The most distinctive residue of the surface considered here is an exposed glutamate that follows a proline in a loop beside a β-strand, a small, rigid turn carrying a negative charge. It belongs to a DUF1499 domain-containing protein from Alphaproteobacteria, and the sequence used may be only one domain of that protein. Structures and binding effects alike are computed, not measured; plausible as they are, they remain predictions.

The target sequence is: MPTASGIVDEPGGARGFLPMADAGAGLDRLAALVEATPRATRLAGSVDEGRITWVVRSAVWGFPDYVTAEAGPEGLAVWSRLRYGRSDLGMNRARLEAWFARL

The glutamate is Glu74 and the proline Pro73. Nearby lie two further acidic residues, Glu70 on a strand and Asp22 in a loop, together with nonpolar residues such as Ala21 and Trp79. The binder is an antibody Fv. Its residues carry the prefix H: or L: for the heavy or light chain and are numbered sequentially along each chain; residues without a prefix belong to the target. No reliable placement on the target can be modelled for the starting antibody, so its contacts cannot be described.

The starting sequence is: VH: QVQLQQPGAELVRPGASVKLSCKASGYTFTDAYMNWFKQRPDQGLEWIGRIIPDTGRIHYNQKFKDKAILTVDRSSSTAYMQLSSLTSEDSAVYYCTRHDVPYGSPGGKEYWGQGTSVTVSS VL: DVVMTQTPLSLPVSLGDQASISCRSSQTLKNFLGLTYLHWYLQKPGQSPKLLIYKVSNRYSGVPDRFSGSGSGTDFTLKISRVEAEDLGVYFCSQSSRLPITFGGGTKLEIK

Here is the predicted structure of the unmutated complex.
């Protein structure tokens, strides 16, 4: 897994890391971006707890993806993955790339 | 170069409050978490919480939420911890620390103050 | 809270011996990126703790290569290949993977 900025693919998902001194502020900014995404709902967590999980559903079939972000000692860790299946057609990576570009 | 200066000792009475200082020098005060730890001889080290000087954001250990208040004064590069309603269980050495992120990078270093010994005595 | 359990509590050695200290966490310290924020500190009498090993196995600046850390998940080990007099003191493991930050109870490395 990266210790510098980067995104790593996995079956059905992607994991990203963004180094930063104030990962709590990063988590707060990420929450605003995720919660502005269509069909995204916070399931658990808060900035104060340092970890948040969302579900993001597809438009047509409503298939859930889970997004978990955690403010760690070296930066912000984010995991975006399908609930079901193994292939996301690069969707989770693309999602993380778009969000990281705006952080 | 980087120094975290703490008073060596504080003697206080039960029920009082004390405000412990941690003056930072030799680096940019706003870049890193300032952590506070409590150490008693028989109970090891406990994390009290941390504050980010730039934003003022605080994360408390729930155990200390009603005991400690963390603040910063950016103009004097000083972090403070106020302890209230003191009892003998609050007698300990209290450390402030600075930790740069990420670990191992240039400037990614960890610094500890020398500690303030607080004695709560009737 | 993540409970950190260190063994042994006291470790008597002769100078030049190898020493090994164990730390176990009540939960995995590996996050979903595979990063593990398990650290080792040495505290000498009258001093503040000093960082030795960060993120399981990385030696902090100025730490001699006779110190090594290993482990994963919940089980971690600090080893000293040849103990020197300056290594005596109390060793703590610490985790910062999850808040609150927690420490082991300490291991006193002392001369037999």
């Amino acid at each position: 897994m990266p210790t510098a900025s980067g995104i790593v693919d996995e079956p059905g998902g992607a994991r990203g890391f963004l180094p930063m001194a104030d990962a709590g502020a990063g988590l707060d900014r990420l929450a605003a971006l995720v919660e502005a995404t269509p069909r995204a709902t916070r399931l658990a967590g808060s900035v104060d707890e340092g970890r948040i999980t969302w579900v993001v559903r597809s438009a047509v079939w409503g298939f859930p993806d889970y997004v978990t972000a955690e403010a760690g000692p070296e930066g912000l860790a984010v995991w975006s993955r399908l609930r079901y299946g193994r292939s996301d057609l690069g969707m989770n990576r693309a999602r993380l790339e778009a969000w990281f570009a705006r952080l | 170069q980087v120094q975290l200066q703490q008073p060596g000792a504080e003697l206080v009475r039960p029920g009082a409050s004390v405000k412990l200082s941690c003056k930072a020098s030799g680096y940019t005060f706003t870049d890193a978490y300032m952590n506070w730890f409590k150490q008693r001889p028989d109970q090891g080290l406990e994390w009290i919480g941390r504050i980010i000087p730039d934003t003022g954001r605080i994360h408390y250990n729930q155990k200390f939420k009603d005991k400690a208040i963390l603040t910063v004064d950016r103009s004097s590069s000083t972090a403070y911890m106020q302890l209230s309603s003191l009892t003998s269980e609050d007698s300990a050495v209290y450390y402030c620390t600075r930790h740069d992120v990420p670990y191992g990078s240039p400037g990614g270093k960890e610094y500890w103050g020398q500690g303030t010994s607080v004695t709560v005595s009737s | 809270d993540v409970v950190m359990t260190q063994t042994p509590l006291s470790l008597p050695v002769s100078l030049g011996d190898q020493a090994s200290i164990s730390c176990r966490s009540s939960q995995t310290l590996k996050n979903f990126l595979g990063l593990t924020y398990l650290h080792w500190y040495l505290q000498k009498p009258g001093q503040s703790p000093k960082l030795l090993i960060y993120k399981v196995s990385n030696r902090y600046s100025g730490v001699p290569d006779r110190f090594s850390g290993s482990g994963s998940g919940t089980d971690f080990t600090l080893k000293i290949s040849r103990v020197e007099a300056e290594d005596l003191g109390v060793y703590f493991c610490s985790q910062s993977s999850r808040l609150p930050i927690t420490f082991g109870g300490g291991t006193k490395l002392e001369i037999k």

The first trial changes two neighbours in the first light-chain loop, CDR-L1. Relative to the starting design, L:asparagine 31 to aspartate with L:phenylalanine 32 to threonine is predicted to weaken the association with the target. The starting design is kept. Neither version has a dependable modelled pose, so the contacts offer no explanation, and the two mutations cannot be separated.

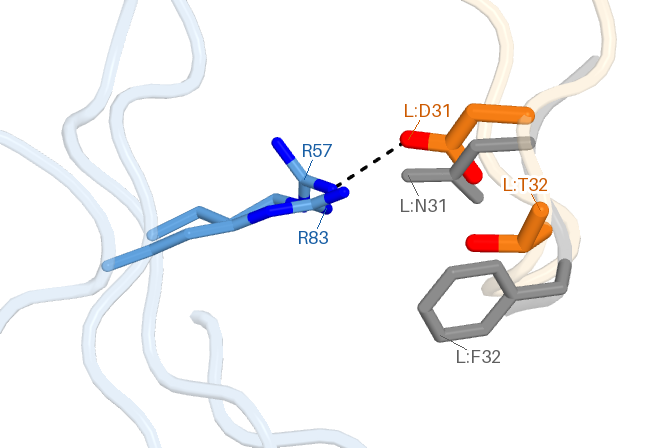
Close-up of L:asparagine 31 to aspartate and L:phenylalanine 32 to threonine, with the old binder laid onto the new pose; the old side chains are gray, the new ones orange, and the target's Arg57 and Arg83 blue. The close-ups each come from a single predicted structure, whose polar contacts are dashed; only those that persist from model to model count as bonds in the text.

The second trial models the variant with L:glycine 34 to arginine in CDR-L1 and L:arginine 98 to leucine in CDR-L3; the predicted verdict is detrimental. The starting design again stands. One mutation adds a positive charge and the other removes one, but without a reliable pose before or after, the result cannot be traced to either.

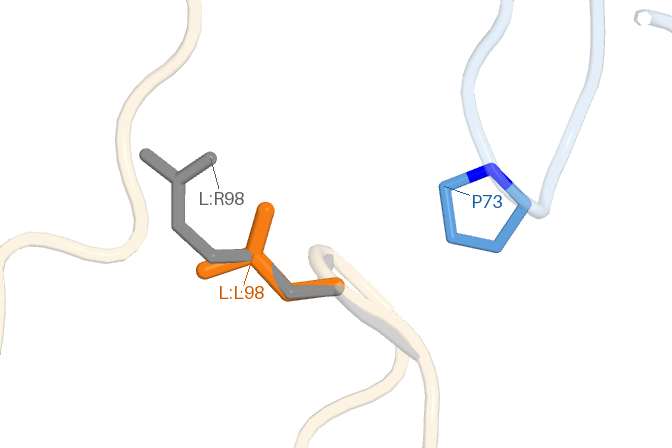
Close-up of L:arginine 98 to leucine, with the old binder laid onto the new pose and the target's Pro73 drawn.

The third trial turns to the long heavy-chain loop, CDR-H3. As a result of H:tyrosine 103 to isoleucine, predicted affinity decreases, and the mutation is not carried forward. It exchanges an aromatic ring for a smaller aliphatic side chain. The poses are too uncertain to show which contact, if any, is lost.

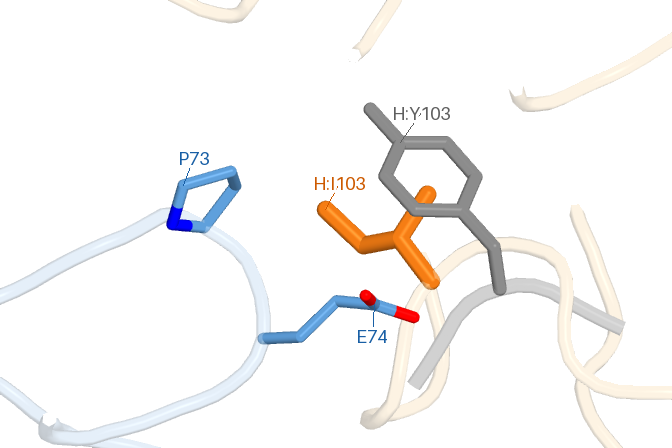
Close-up of H:tyrosine 103 to isoleucine, with the target's Pro73 and Glu74 drawn.

The fourth trial concerns CDR-L3. If L:serine 96 is mutated to asparagine, predicted binding to the target goes up, and the variant becomes the best design so far. A confident pose now emerges, in which L:Asn96 rests against Pro73. The serine's contacts are unknown, but asparagine is larger and probably covers the proline more fully.

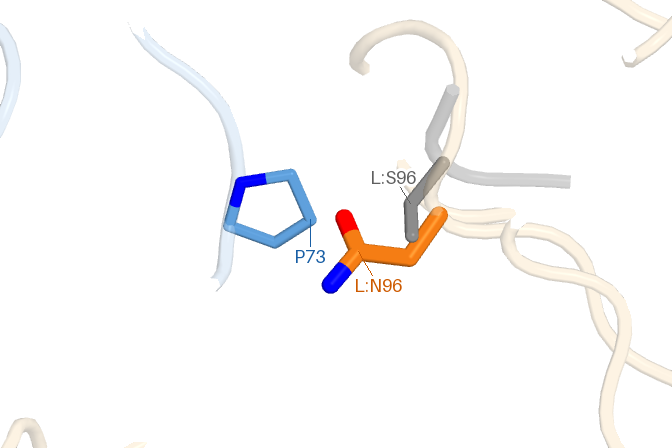
Close-up of L:serine 96 to asparagine, with the target's Pro73 drawn.

The fifth trial returns to CDR-H3. Relative to the best design so far, H:tyrosine 103 to aspartate is predicted to weaken the association greatly, and it is rejected. In the parent, H:Tyr103 lies against Glu74 and its backbone hydrogen-bonds to the same residue. With aspartate the modelled pose is no longer reliable. The loss of the aromatic ring is a likely contributor.

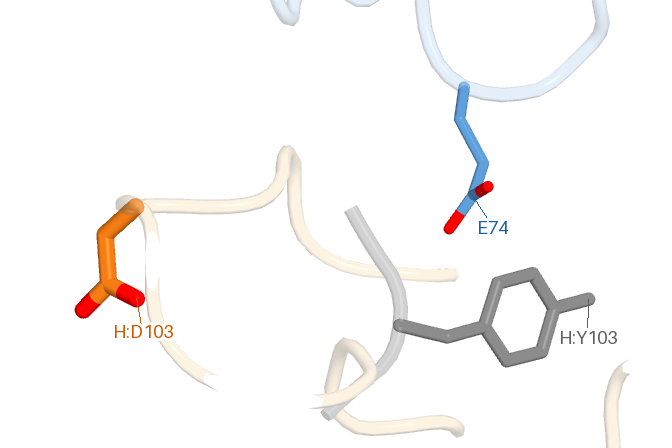
Close-up of H:tyrosine 103 to aspartate, with the variant laid onto the earlier design's pose and the target's Glu74 drawn.

The sixth trial models the variant with L:lysine 55 to histidine in CDR-L2; the predicted verdict is strongly beneficial, and it becomes the best design so far. L:Lys55 forms a salt bridge with Glu74, whereas L:His55 hydrogen-bonds to it, and both side chains touch it. Elsewhere, H:Asp31 gains a hydrogen bond to the backbone of Ala21, H:Tyr33 reaches Pro73 and H:His99 reaches Glu74. In exchange, L:Phe32 leaves Glu70 and L:Tyr37 loses a hydrogen bond to Glu74. Since the local exchange gives up a salt bridge, the gain may owe more to the new heavy-chain contacts.

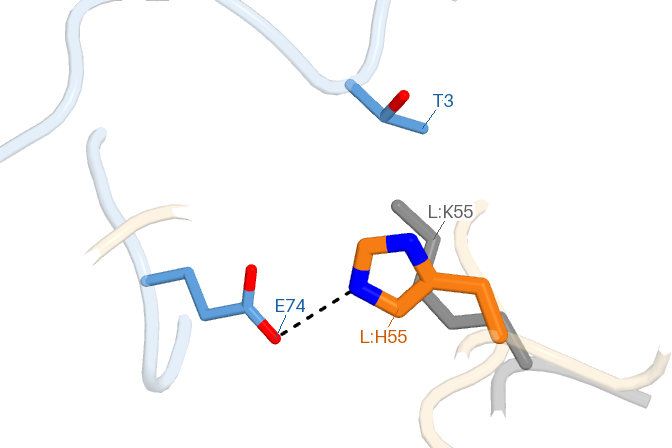
Close-up of L:lysine 55 to histidine, with the target's Thr3 and Glu74 drawn.

The seventh trial pairs a CDR-H1 mutation with one in CDR-H3. As a result of H:aspartate 31 to asparagine and H:tyrosine 103 to lysine, predicted affinity decreases sharply, and the pair is dropped. H:Asp31 touches Met20 and hydrogen-bonds to the backbone of Ala21; H:Asn31 only grazes both residues. H:Lys103 keeps no steady contact, although its positive charge might have been expected to suit Glu74. H:His99 and H:Pro102 also leave Glu74, and H:Pro102 leaves Pro19. New contacts from H:Val101 to Pro19, L:Asn31 to Glu70 and L:Phe32 to Trp79 do not compensate. The shares of the two mutations remain unresolved.

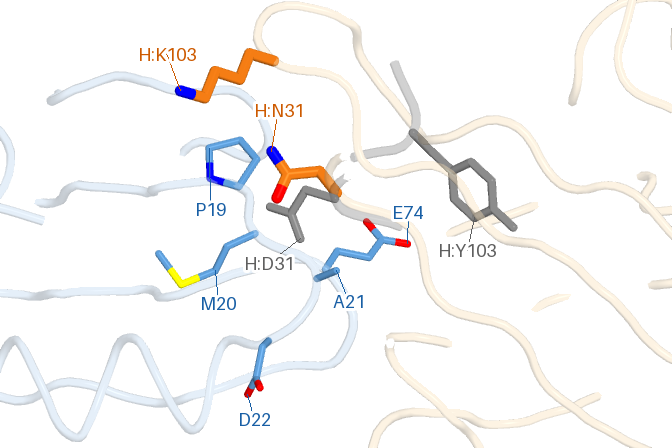
Close-up of H:aspartate 31 to asparagine and H:tyrosine 103 to lysine, with the target's Pro19, Met20, Ala21, Asp22 and Glu74 drawn.

The eighth trial tests the CDR-H3 position alone. If H:tyrosine 103 is mutated to glycine, predicted binding goes down sharply, and the best design so far is unchanged. Glycine has no side chain to replace the tyrosine's contact with Glu74, and the backbone hydrogen bond disappears too. The whole pose shifts: H:Asp31 and H:Tyr33 lose their contacts with Ala21, and H:Tyr33 also leaves Pro73, while L:Phe32 settles against Glu70 and Ala77 and makes a backbone hydrogen bond to Arg15.

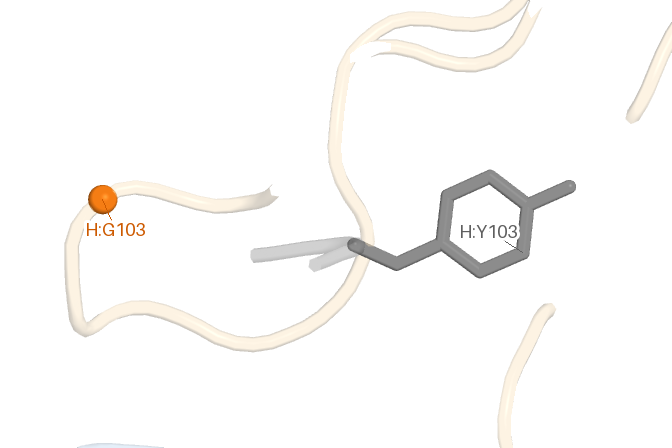
Close-up of H:tyrosine 103 to glycine, with the old binder laid onto the new pose; no target residue is close enough to be drawn.

The ninth trial combines mutations in CDR-H1 and CDR-L1. Relative to the best design so far, H:tyrosine 33 to valine with L:asparagine 31 to lysine is predicted to strengthen the association, and the pair is carried forward. H:Tyr33 touches Ala21 and Pro73 and hydrogen-bonds to the backbone of both; H:Val33 keeps only the contact with Ala21. L:Asn31 hardly meets Glu70, whereas L:Lys31 lies against it, a pairing of opposite charges that plausibly helps. The trial does not show how much each mutation contributes.

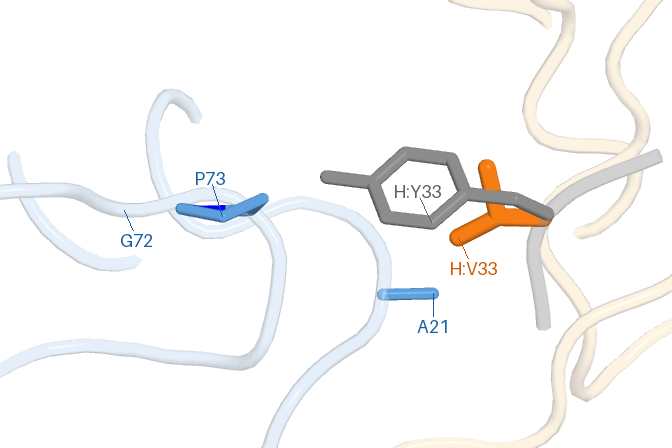
Close-up of H:tyrosine 33 to valine, with the target's Ala21, Gly72 and Pro73 drawn.

The tenth trial models the variant with H:threonine 55 to asparagine in CDR-H2; the predicted verdict is strongly detrimental, and the mutation is rejected. H:Thr55 touches Asp22 and hydrogen-bonds to it. Asparagine is also polar, yet the variant has no dependable pose. Its larger size may be the difficulty, though the contacts do not establish this.

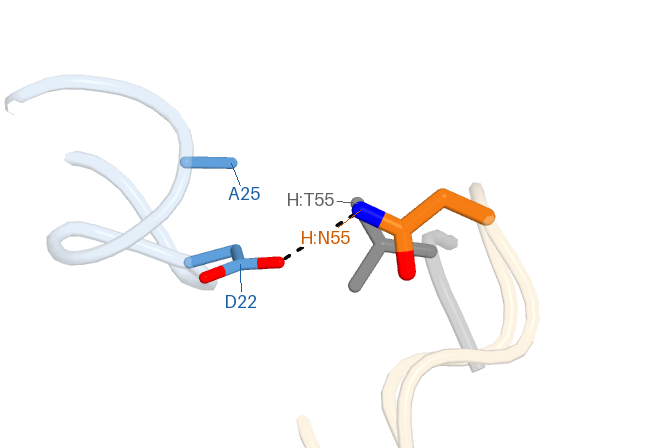
Close-up of H:threonine 55 to asparagine, with the target's Asp22 and Ala25 drawn.

The eleventh trial revisits CDR-L2. As a result of L:histidine 55 to lysine, predicted affinity holds, and the best design so far is retained. The hydrogen bond from L:His55 to Glu74 gives way to a salt bridge from L:Lys55, which also hydrogen-bonds to the backbone of Thr3, while H:His99 gains a hydrogen bond to Glu74. Either side chain seems able to satisfy the acid here, so the earlier advantage of histidine probably depended on the surrounding design.

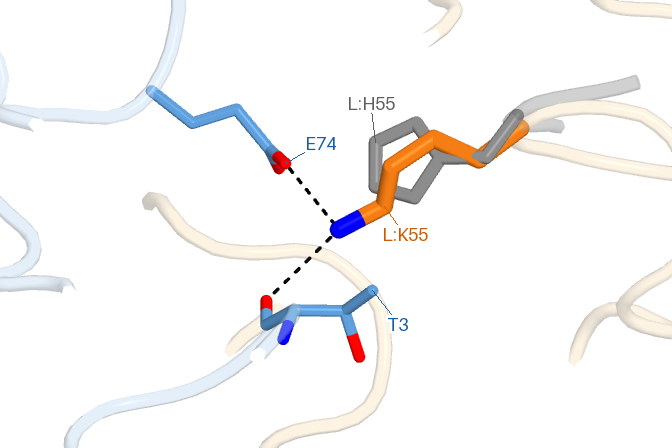
Close-up of L:histidine 55 to lysine, with the target's Thr3 and Glu74 drawn.

The twelfth trial changes two light-chain loops. If L:lysine 31 is mutated to histidine and L:asparagine 96 to tryptophan, predicted binding goes down sharply, and neither mutation is kept. The parent residues lie against Glu70 and Pro73 respectively, and the variant has no reliable pose. The result cannot be divided between the weaker positive charge at L:31 and the much greater bulk at L:96.

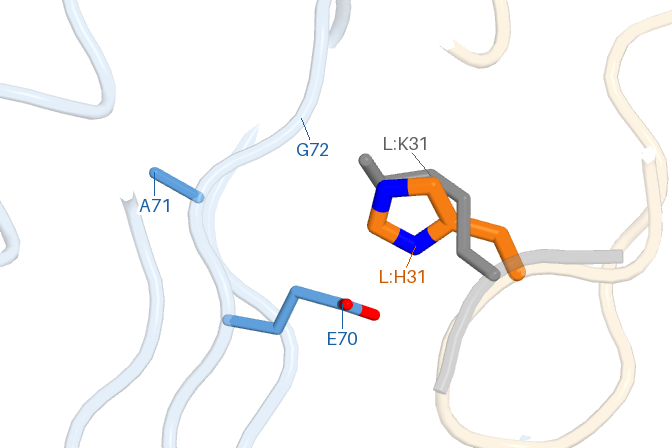
Close-up of L:lysine 31 to histidine, with the variant laid onto the earlier design's pose and the target's Glu70, Ala71 and Gly72 drawn.

The thirteenth trial makes a small chemical change in CDR-L1. Relative to the best design so far, L:phenylalanine 32 to tyrosine is predicted to weaken the association greatly, and it is not adopted. L:Phe32 rests against Arg51 and Thr68, and its backbone hydrogen-bonds to Glu70. Tyrosine keeps the ring and adds a hydroxyl group, so the added polarity is probably unwelcome here; the variant's pose is too uncertain to confirm it.

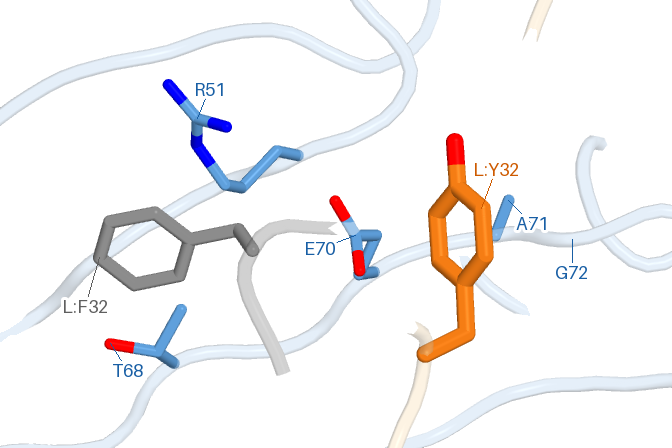
Close-up of L:phenylalanine 32 to tyrosine, with the variant laid onto the earlier design's pose and the target's Arg51, Thr68, Glu70, Ala71 and Gly72 drawn.

The fourteenth trial models the variant with L:tyrosine 37 to isoleucine in CDR-L1 and L:histidine 55 to alanine in CDR-L2; the predicted verdict is strongly detrimental, and the best design so far stands. L:Tyr37 lies against Pro73 and Glu74, and L:His55 hydrogen-bonds to Glu74. Both replacements are nonpolar and cannot offer the acid a side-chain hydrogen bond. No dependable pose remains, and the two effects are not separated.

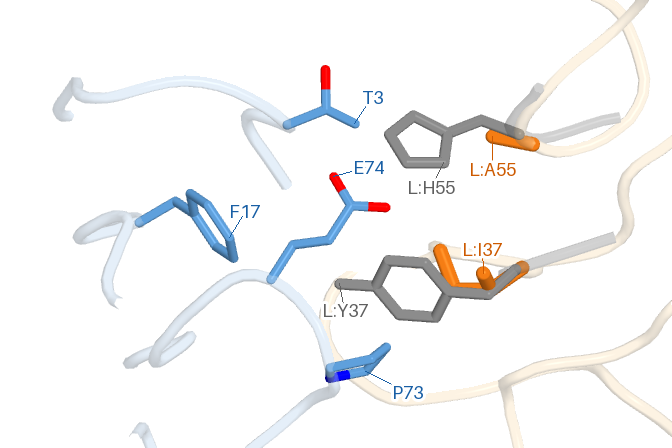
Close-up of L:tyrosine 37 to isoleucine and L:histidine 55 to alanine, with the variant laid onto the earlier design's pose and the target's Thr3, Phe17, Pro73 and Glu74 drawn.

The fifteenth trial isolates one of those positions. As a result of L:tyrosine 37 to methionine, predicted affinity decreases sharply, and the mutation is rejected. Methionine is sizeable but lacks the aromatic ring that tyrosine sets against Pro73 and Glu74, which probably matters. Again the pose becomes unreliable.

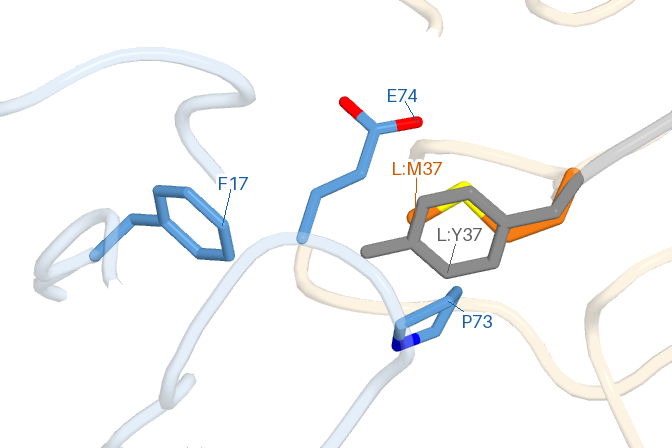
Close-up of L:tyrosine 37 to methionine, with the variant laid onto the earlier design's pose and the target's Phe17, Pro73 and Glu74 drawn.

The sixteenth trial joins CDR-H2 to CDR-L3. If H:isoleucine 52 is mutated to valine and L:asparagine 96 to serine, predicted binding goes down sharply, and the pair is dropped. H:Val52 still touches Ala21 and Asp22, as the isoleucine does, but L:Ser96 only skims Pro73. L:Lys31 leaves Glu70, and L:Leu33 leaves Thr68 and Ala69, while L:Phe32 gains contacts with Glu70, Ala77 and Val78. The contacts point towards L:96 without proving its role.

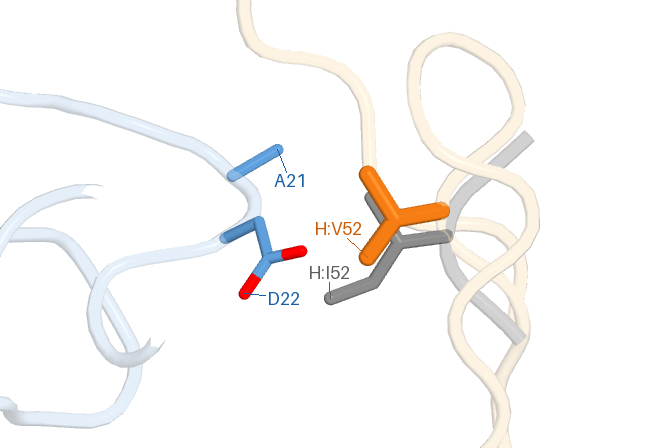
Close-up of H:isoleucine 52 to valine, with the target's Ala21 and Asp22 drawn.

The seventeenth trial cuts the same two positions back further. Relative to the best design so far, H:isoleucine 52 to alanine with L:asparagine 96 to glycine is predicted to weaken the association greatly, and it is not carried forward. H:Ala52 has only a marginal contact with Asp22, and L:Gly96 only a marginal one with Pro73. H:Thr55 also leaves Asp22, and H:His99 and H:Pro102 leave Glu74. Both side chains are smaller than those they replace, which plausibly loosens the fit, but their shares are unknown.

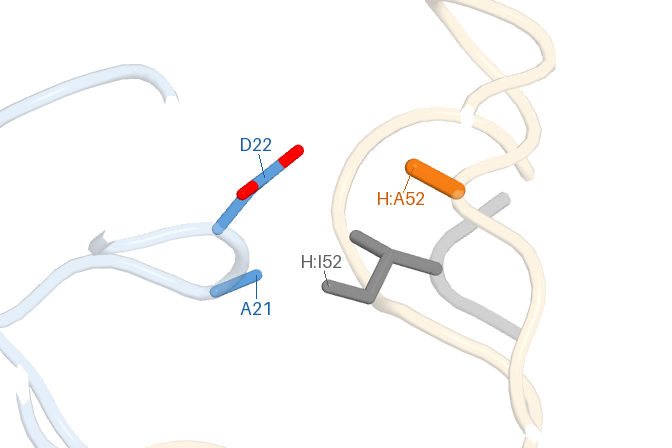
Close-up of H:isoleucine 52 to alanine, with the target's Ala21 and Asp22 drawn.

The best design overall is therefore the one from the ninth trial, predicted to bind far better than the start. It carries L:asparagine 96, L:histidine 55, H:valine 33 and L:lysine 31, and its modelled interface is confident.

The final sequence is: VH: QVQLQQPGAELVRPGASVKLSCKASGYTFTDAVMNWFKQRPDQGLEWIGRIIPDTGRIHYNQKFKDKAILTVDRSSSTAYMQLSSLTSEDSAVYYCTRHDVPYGSPGGKEYWGQGTSVTVSS VL: DVVMTQTPLSLPVSLGDQASISCRSSQTLKKFLGLTYLHWYLQKPGQSPKLLIYHVSNRYSGVPDRFSGSGSGTDFTLKISRVEAEDLGVYFCSQNSRLPITFGGGTKLEIK

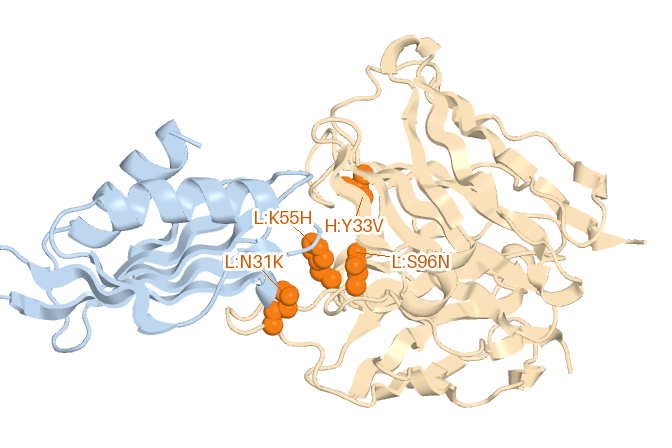
The whole final complex, with the target pale blue, the binder pale orange, and the side chains that differ from the start shown as orange spheres.

Taken together, the predictions favor a binder that surrounds Pro73 and Glu74 with aromatic and polar side chains. H:103 should remain tyrosine: isoleucine, aspartate and glycine each do worse alone, and lysine fails in a pair. L:37 also favors tyrosine over methionine, and probably over isoleucine. At L:55, histidine and lysine are equivalent in the final setting; alanine is doubtful, having been tried only alongside another mutation. At L:96, asparagine improves on serine in an early design, while serine, glycine and tryptophan all appear in later pairs that fail.

Around Glu70, L:32 calls for phenylalanine, since even tyrosine is costly, and lysine at L:31 is a reasonable but unisolated choice. Near Asp22, H:55 favors threonine over asparagine, and isoleucine at H:52 is best kept, though its own weight is unproven. H:Arg57, never varied, forms a salt bridge with Asp22 in the final model. L:Leu33 and L:Leu35, also untested, cover nonpolar residues including Met1 and Phe17, so nonpolar side chains seem suitable there. What the predictions advise against is trimming the side chains that meet Pro73 and Glu74, adding polarity at L:32, and assuming that a positive charge near Glu74 can stand in for an aromatic ring.